# Antibody swaps against a Lactobacillus DUF3168 domain-containing protein

The target is a DUF3168 domain-containing protein from Lactobacillus: MIFADQKVYSALANNEKLTKAMADMQTNSTDEDMIFNFDIPEEYQGNKYAPIIRVNYIGNKYRSSDDDGAYTKPRVCVSLWTKTFSQGTKLLPIILDALKGIGFYRYADSHTKDPDTADQPNKQLYMFQLYVNGIIFEEEE

The starting Fv has heavy (H:) and light (L:) chains, each numbered sequentially, while target residues go unprefixed: VH: EVKLVESGGGLVAPGGSLKLSCAASGFDINYYPMSWVRQTPEKRLEWVAYISKKEGKPYYPDTVKGRFTISRDNAKNTLYLQMSSLKSEDTAIYYCIRFSTANSYWGQGTTLTVSS VL: DVLMTQTPLSLPVSLGDQASISCRSSQTLNYGSGINYFEWYLQKPGQSPKLLIYRVNYLASGVPDRFSGSGSGTDFTLKISRVEAEDLGVYYCFQRGYHRGTFGGGTKLEIK

In silico complex, binder last:
Amino acid sequence: MIFADQKVYSALANNEKLTKAMADMQTNSTDEDMIFNFDIPEEYQGNKYAPIIRVNYIGNKYRSSDDDGAYTKPRVCVSLWTKTFSQGTKLLPIILDALKGIGFYRYADSHTKDPDTADQPNKQLYMFQLYVNGIIFEEEE
Amino acid sequence: EVKLVESGGGLVAPGGSLKLSCAASGFDINYYPMSWVRQTPEKRLEWVAYISKKEGKPYYPDTVKGRFTISRDNAKNTLYLQMSSLKSEDTAIYYCIRFSTANSYWGQGTTLTVSS
Amino acid sequence: DVLMTQTPLSLPVSLGDQASISCRSSQTLNYGSGINYFEWYLQKPGQSPKLLIYRVNYLASGVPDRFSGSGSGTDFTLKISRVEAEDLGVYYCFQRGYHRGTFGGGTKLEIK
């Protein structure tokens, strides 16, 4: 069984336009794509390696239908941290296009200054969150 | 479509030198770390070289350090492995690889035989 | 200096069987400050190795869900719920860190 957050993570991590744009914004050289599922490793937390993406599963809405068969509407959150607001506004369309390509669409979003860095001006990050859902049909046995 | 094509393998005497090439297409090699991995006649897989993206910092295991040099030409989108002081244990199929977070791309391999 | 030990070295099966392949690392993966990725590869006869599973349990693109990976620390397992003819070949585990990696010795999955 493949969960929706694994599909979203894979689509973002394999999107070369996205990873190339993120690499061009990074001030420190790193060979890792800063795209993670579940948790961001401790050594990559902070603004040194921004922009950073985290993918988390939110939940699922199960639906059964005689016309369409059984299906689910999983919800996934894509969080993006950037050093500047404009970096975020440049990356979000790329993320949304990648997710649209796998049938996941935004239903809500938010952005804020990251409260974990708000009192540290030289480490300030902006946090963007995209809430997306898709439709996954269950395979018959 | 990501594609990697190795070339330059052949038969070399012990102590000789050979340069392998890997033509990359479908992506810009400046944006991805690249590696060489070899497969011995016994089917063992060994990492033999790594080059970082952008900065181009090379890394090697002790078995080949000082004898092998990985490099790339971004204008030609081509990765290289310069090998010298070759030994019989260097006989292998050499693969050019792009490792990434959720994927890896391997060429078809090119064969080096080190024999008297 | 991470050693990867695979068992078994050869695994004869009948089509439709469940198969299980083990890999043990000499060091805890994810120890310290680094991230050590753990991966499974399949090499079919006459082909280059192809990624099956990355980050222990994530299926690579196009890999059917009869494949699964599990494990943590030093012990990792690949399972095939129902072996098909296209699954035959040699399986390698692989750990990689920032710039280096180590393959296991391989497990040949073959028809009994």

Every structure and outcome here comes from computing and comparing predicted interfaces, not from measurement.

## Round 1: H:P33→K + H:R98→M + H:A102→G

Problem: What happens when a positive charge moves and an alanine shrinks?

Solution: The variant underperforms in silico and is dropped. H:K33 adds a hydrogen bond to the D31 backbone, but neutral H:M98 cannot replace arginine's salt bridge to E16. The bridge from H:K54 to D24 also disappears, and these losses probably outweigh the gains.

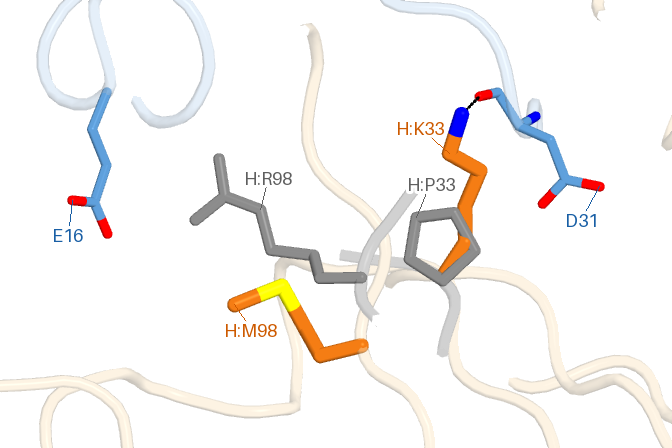
H:P33→K + H:R98→M near E16 and D31, with old side chains gray, new ones orange and target residues blue. In every panel, a dashed line is a polar contact in that particular model; the text counts only contacts that most of the models share.

## Round 2: L:R55→K + L:Y58→F + L:Y98→V

Problem: How much do these light-chain polar groups matter?

Solution: Predicted binding holds about level, so the starting design remains the current lead. Hydrogen bonds from L:R55 to Y9, L:Y58 to N37 and L:Y98 to E43 all vanish, which suggests that their net contribution is small.

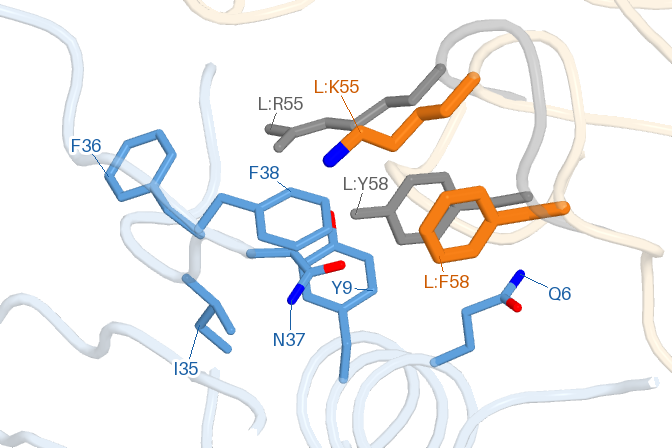
L:Y58→F + L:R55→K beside Q6, Y9 and N37.

## Round 3: L:G34→A

Problem: What does an extra methyl group do in CDR-L1?

Solution: The modelled interaction is essentially unchanged, and the swap is not kept. Glycine and alanine both merely graze E43.

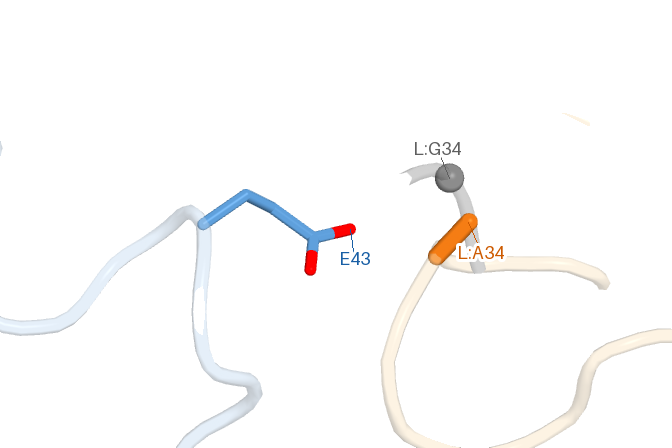
L:G34→A near E43.

## Round 4: H:Y31→T + H:R98→S

Problem: Can small hydroxyl-bearing residues replace two large ones?

Solution: This is a poorer predicted binder, and it is discarded. In the current lead, H:Y31 lies against helical K20 and D24 and hydrogen-bonds to the latter, while H:R98 pairs with E16. Shorter side chains may not reach these partners, though the variant cannot be placed reliably.

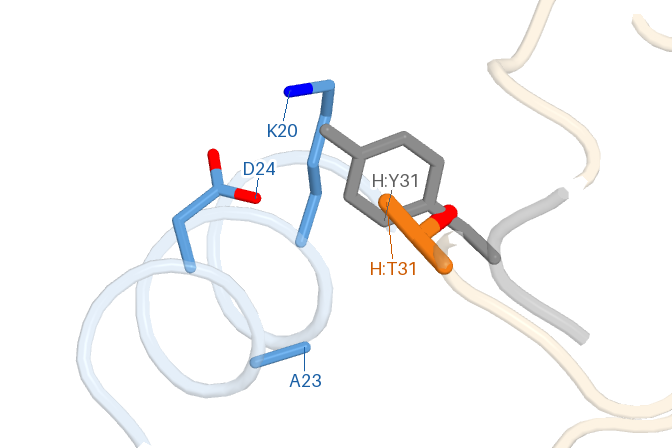
H:Y31→T beside K20, A23 and D24.

## Round 5: H:Y32→M

Problem: Can methionine stand in for a CDR-H1 ring?

Solution: The modelled interaction gets weaker, so tyrosine stays. Both residues rest against E16, and the contacts do not explain the difference.

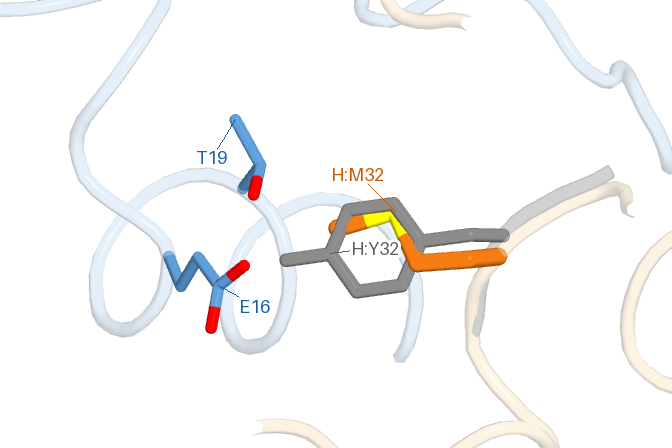
H:Y32→M near E16 and T19.

## Round 6: H:D28→T + H:R98→L

Problem: What follows from removing one charge of each sign?

Solution: The pair is predicted to diminish binding sharply and is rejected. H:D28 only brushes K20, whereas H:R98 forms the E16 salt bridge, which leucine cannot make. That loss is the likelier cause, but the variant has no dependable pose to check.

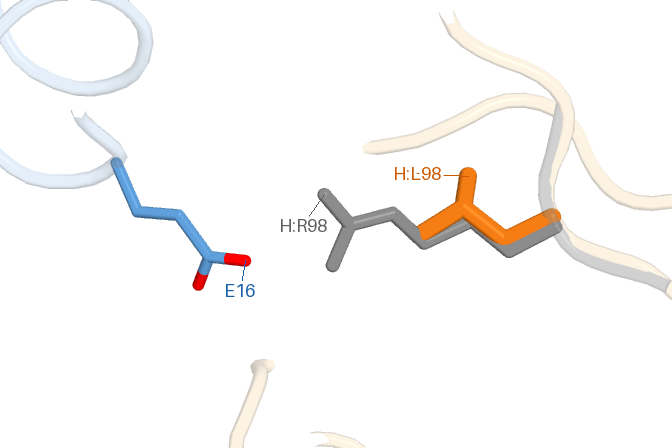
H:R98→L near E16, with the variant overlaid on the earlier design's pose.

## Round 7: H:K53→R + H:T101→N + L:N57→D

Problem: How do polar swaps in three different loops fare?

Solution: The variant outperforms in silico and becomes the current lead. In CDR-H2, H:R53 keeps lysine's contacts with T30 and D31, adding a salt bridge to D33 and hydrogen bonds to Q26 and the E32 backbone. Arginine's broad, donor-rich tip plausibly suits this acidic loop, although its effect is not isolated.

H:N101 bonds to the D33 backbone, where threonine bonds to the side chain and leans on A13. L:D57, like asparagine, hardly reaches Q6.

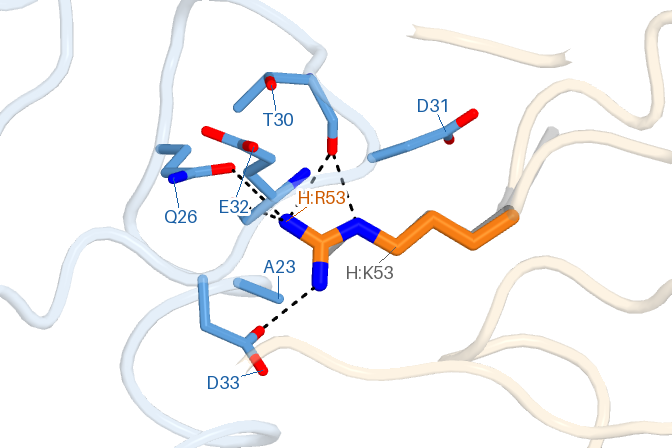
H:K53→R among Q26, T30, D31, E32 and D33.

## Round 8: L:I35→N + L:G97→Q

Problem: What do amides bring to CDR-L1 and CDR-L3?

Solution: The modelled interaction gets stronger, and both swaps join the current lead. L:N35 sits against F36, whereas isoleucine meets charged E43, and H:N101 now presses on D33. L:Q97, like glycine, finds no lasting partner. A better-seated CDR-L1 is one possible reason, but the swaps are not tested apart.

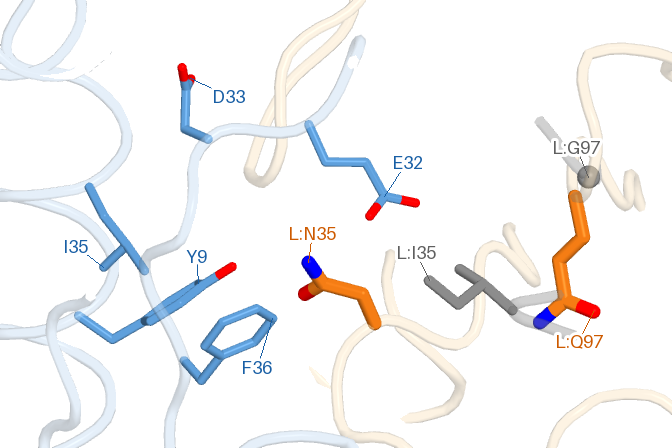
L:I35→N + L:G97→Q with Y9, E32 and F36, the old binder overlaid on the new pose.

## Round 9: H:S52→N + L:R55→K + L:Y58→F

Problem: How do two swaps from round 2 behave alongside a CDR-H2 change?

Solution: The combination underperforms in silico and is set aside. L:K55 hydrogen-bonds to Y9 instead of packing against it. L:F58 preserves tyrosine's packing but lacks the hydroxyl that bonds to N37, while H:N52, like serine, skims D31. The N37 bond also goes in round 2 without a net penalty, so the cause is uncertain.

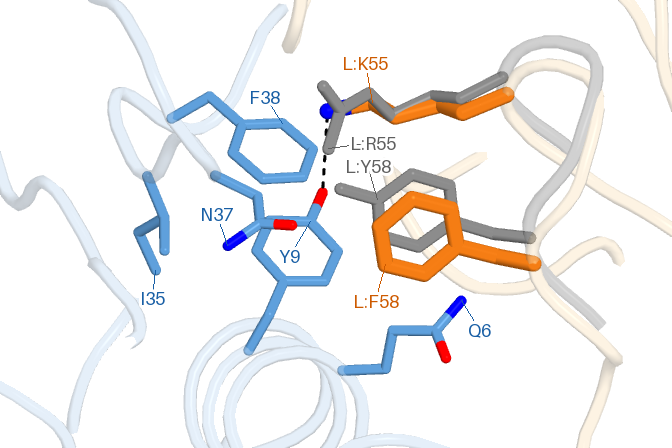
L:Y58→F + L:R55→K near Q6, Y9 and N37.

## Round 10: H:Y31→K + L:S33→D

Problem: What happens when each chain's first CDR gains a charge?

Solution: The result is a far poorer predicted binder, and the current lead stands. No trustworthy pose emerges. Lysine removes the ring that covers K20, A23 and D24, while aspartate replaces a serine close to acidic D39 and E43. Lost packing and repulsion could both contribute.

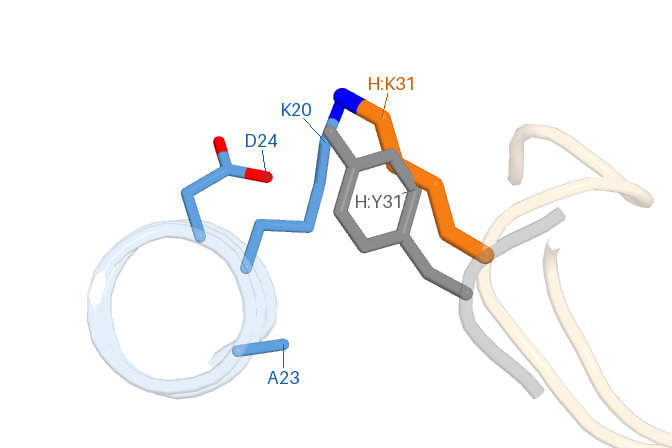
H:Y31→K beside K20, A23 and D24, with the variant overlaid on the earlier design's pose.

## Round 11: H:Y32→L + H:Y50→M + L:G34→D

Problem: What if two tyrosines turn aliphatic and a glycine turns acidic?

Solution: The modelled interaction gets much weaker, and none of the swaps is kept. H:Y32 normally contacts E16, and H:Y50 gives D31 a hydrogen bond that methionine cannot donate. L:G34 lies by P41, in an acidic loop that may repel aspartate. The variant's placement is uncertain, so these explanations are tentative.

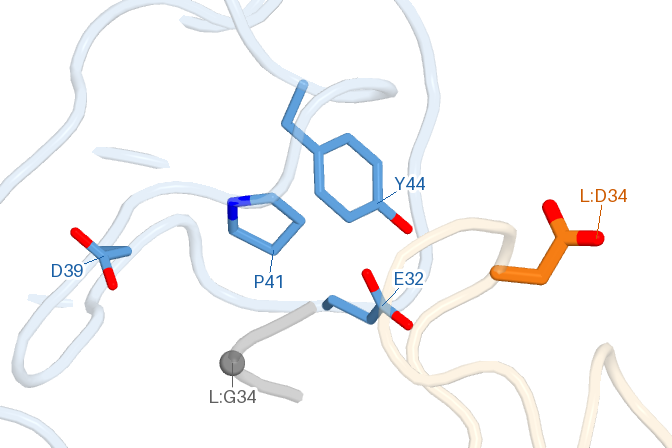
L:G34→D near D39 and P41, with the variant overlaid on the earlier design's pose.

## Round 12: H:R98→Y + L:L59→V

Problem: How does an aromatic in CDR-H3 combine with a shorter CDR-L2 side chain?

Solution: The variant underperforms heavily in silico and is dropped. H:Y98 loses the E16 salt bridge, and L:V59 loses leucine's packing against I2. New hydrogen bonds from the H:D28 backbone to E16 and from H:Y32 to T19 apparently fail to compensate.

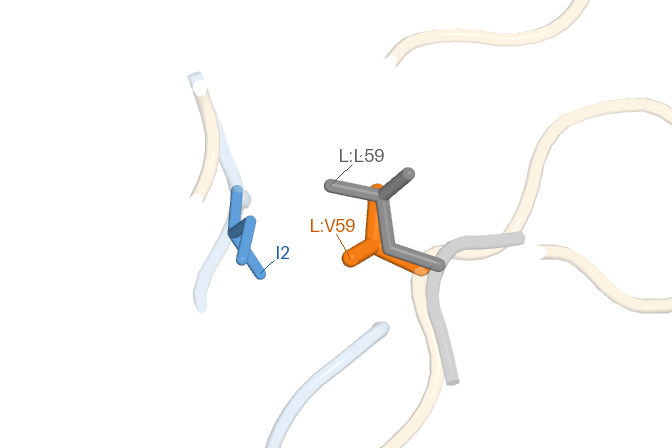
L:L59→V near I2.

## Round 13: H:A102→E

Problem: What does a longer, acidic side chain do in CDR-H3?

Solution: It is predicted to diminish binding, so alanine stays. Alanine scarcely meets A13 and N14, whereas glutamate packs against S10 and hydrogen-bonds to it. However, H:N101 rearranges its contacts, and packing is lost between L:N35 and F36 and between L:Y54 and Y9. The new bond seems to come at its neighbours' expense.

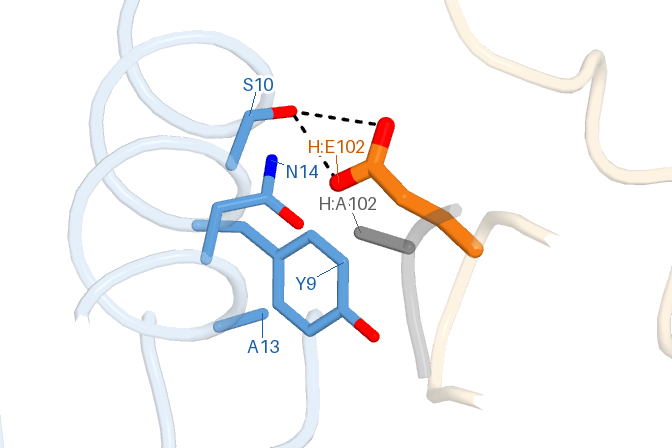
H:A102→E beside Y9, S10, A13 and N14.

## Round 14: L:R55→M

Problem: What happens when a CDR-L2 arginine gives way to a nonpolar side chain?

Solution: The swap is predicted to boost binding greatly and enters the current lead. Methionine lies against Y9, as arginine does. H:N101 and L:N35 now both hydrogen-bond to Y9, and H:K54 packs against A23, although L:Y54 and L:Y58 give up some packing. An uncharged neighbour may suit the Y9 ring while leaving its hydroxyl accessible to the asparagines.

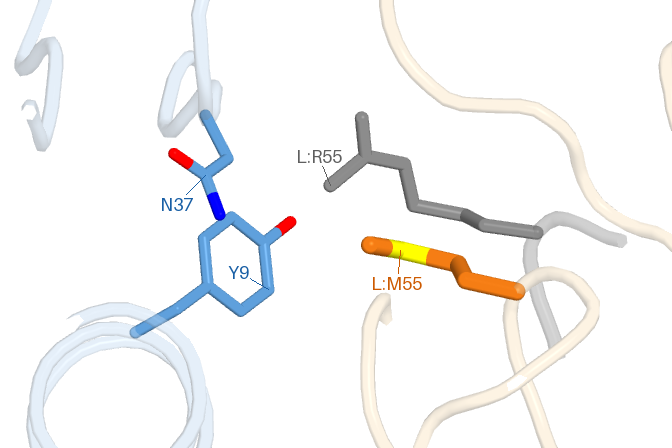
L:R55→M near Y9 and N37.

## What the predictions favor

The best design, a far better predicted binder than the start, carries H:K53→R + H:T101→N + L:I35→N + L:R55→M + L:N57→D + L:G97→Q: VH: EVKLVESGGGLVAPGGSLKLSCAASGFDINYYPMSWVRQTPEKRLEWVAYISRKEGKPYYPDTVKGRFTISRDNAKNTLYLQMSSLKSEDTAIYYCIRFSNANSYWGQGTTLTVSS VL: DVLMTQTPLSLPVSLGDQASISCRSSQTLNYGSGNNYFEWYLQKPGQSPKLLIYMVDYLASGVPDRFSGSGSGTDFTLKISRVEAEDLGVYYCFQRQYHRGTFGGGTKLEIK

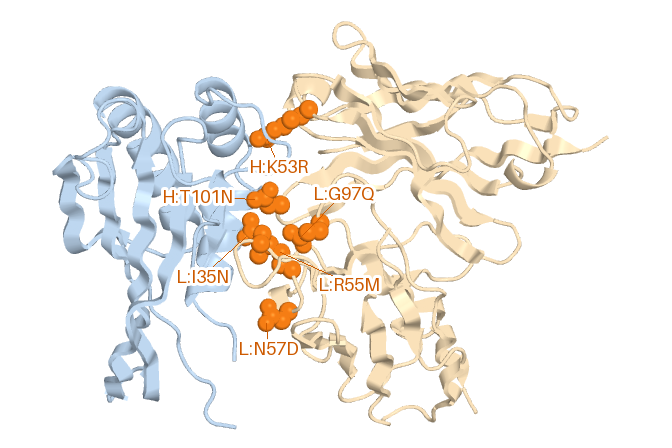
The final complex, with the target pale blue, the binder pale orange and side chains that differ from the start as orange spheres.

The predictions favor positive charges and hydrogen-bond donors facing the target's acids: H:R98 at E16, H:K54 at D24, H:R53 along T30 to D33, H:Y50 at D31 and L:Y37 at E32. Against the helix from E16 to D24, they favor the rings of H:Y31 and H:Y32. Around Y9, they favor nonpolar L:M55, the only gain traced to a single swap, with the amides of H:N101 and L:N35 nearby.

They argue against methionine in place of H:Y32 and glutamate in place of H:A102. On the evidence of combined swaps only, they also discourage replacing H:R98 or H:Y31, or putting acids at L:S33 and L:G34, next to the target's own acidic loop.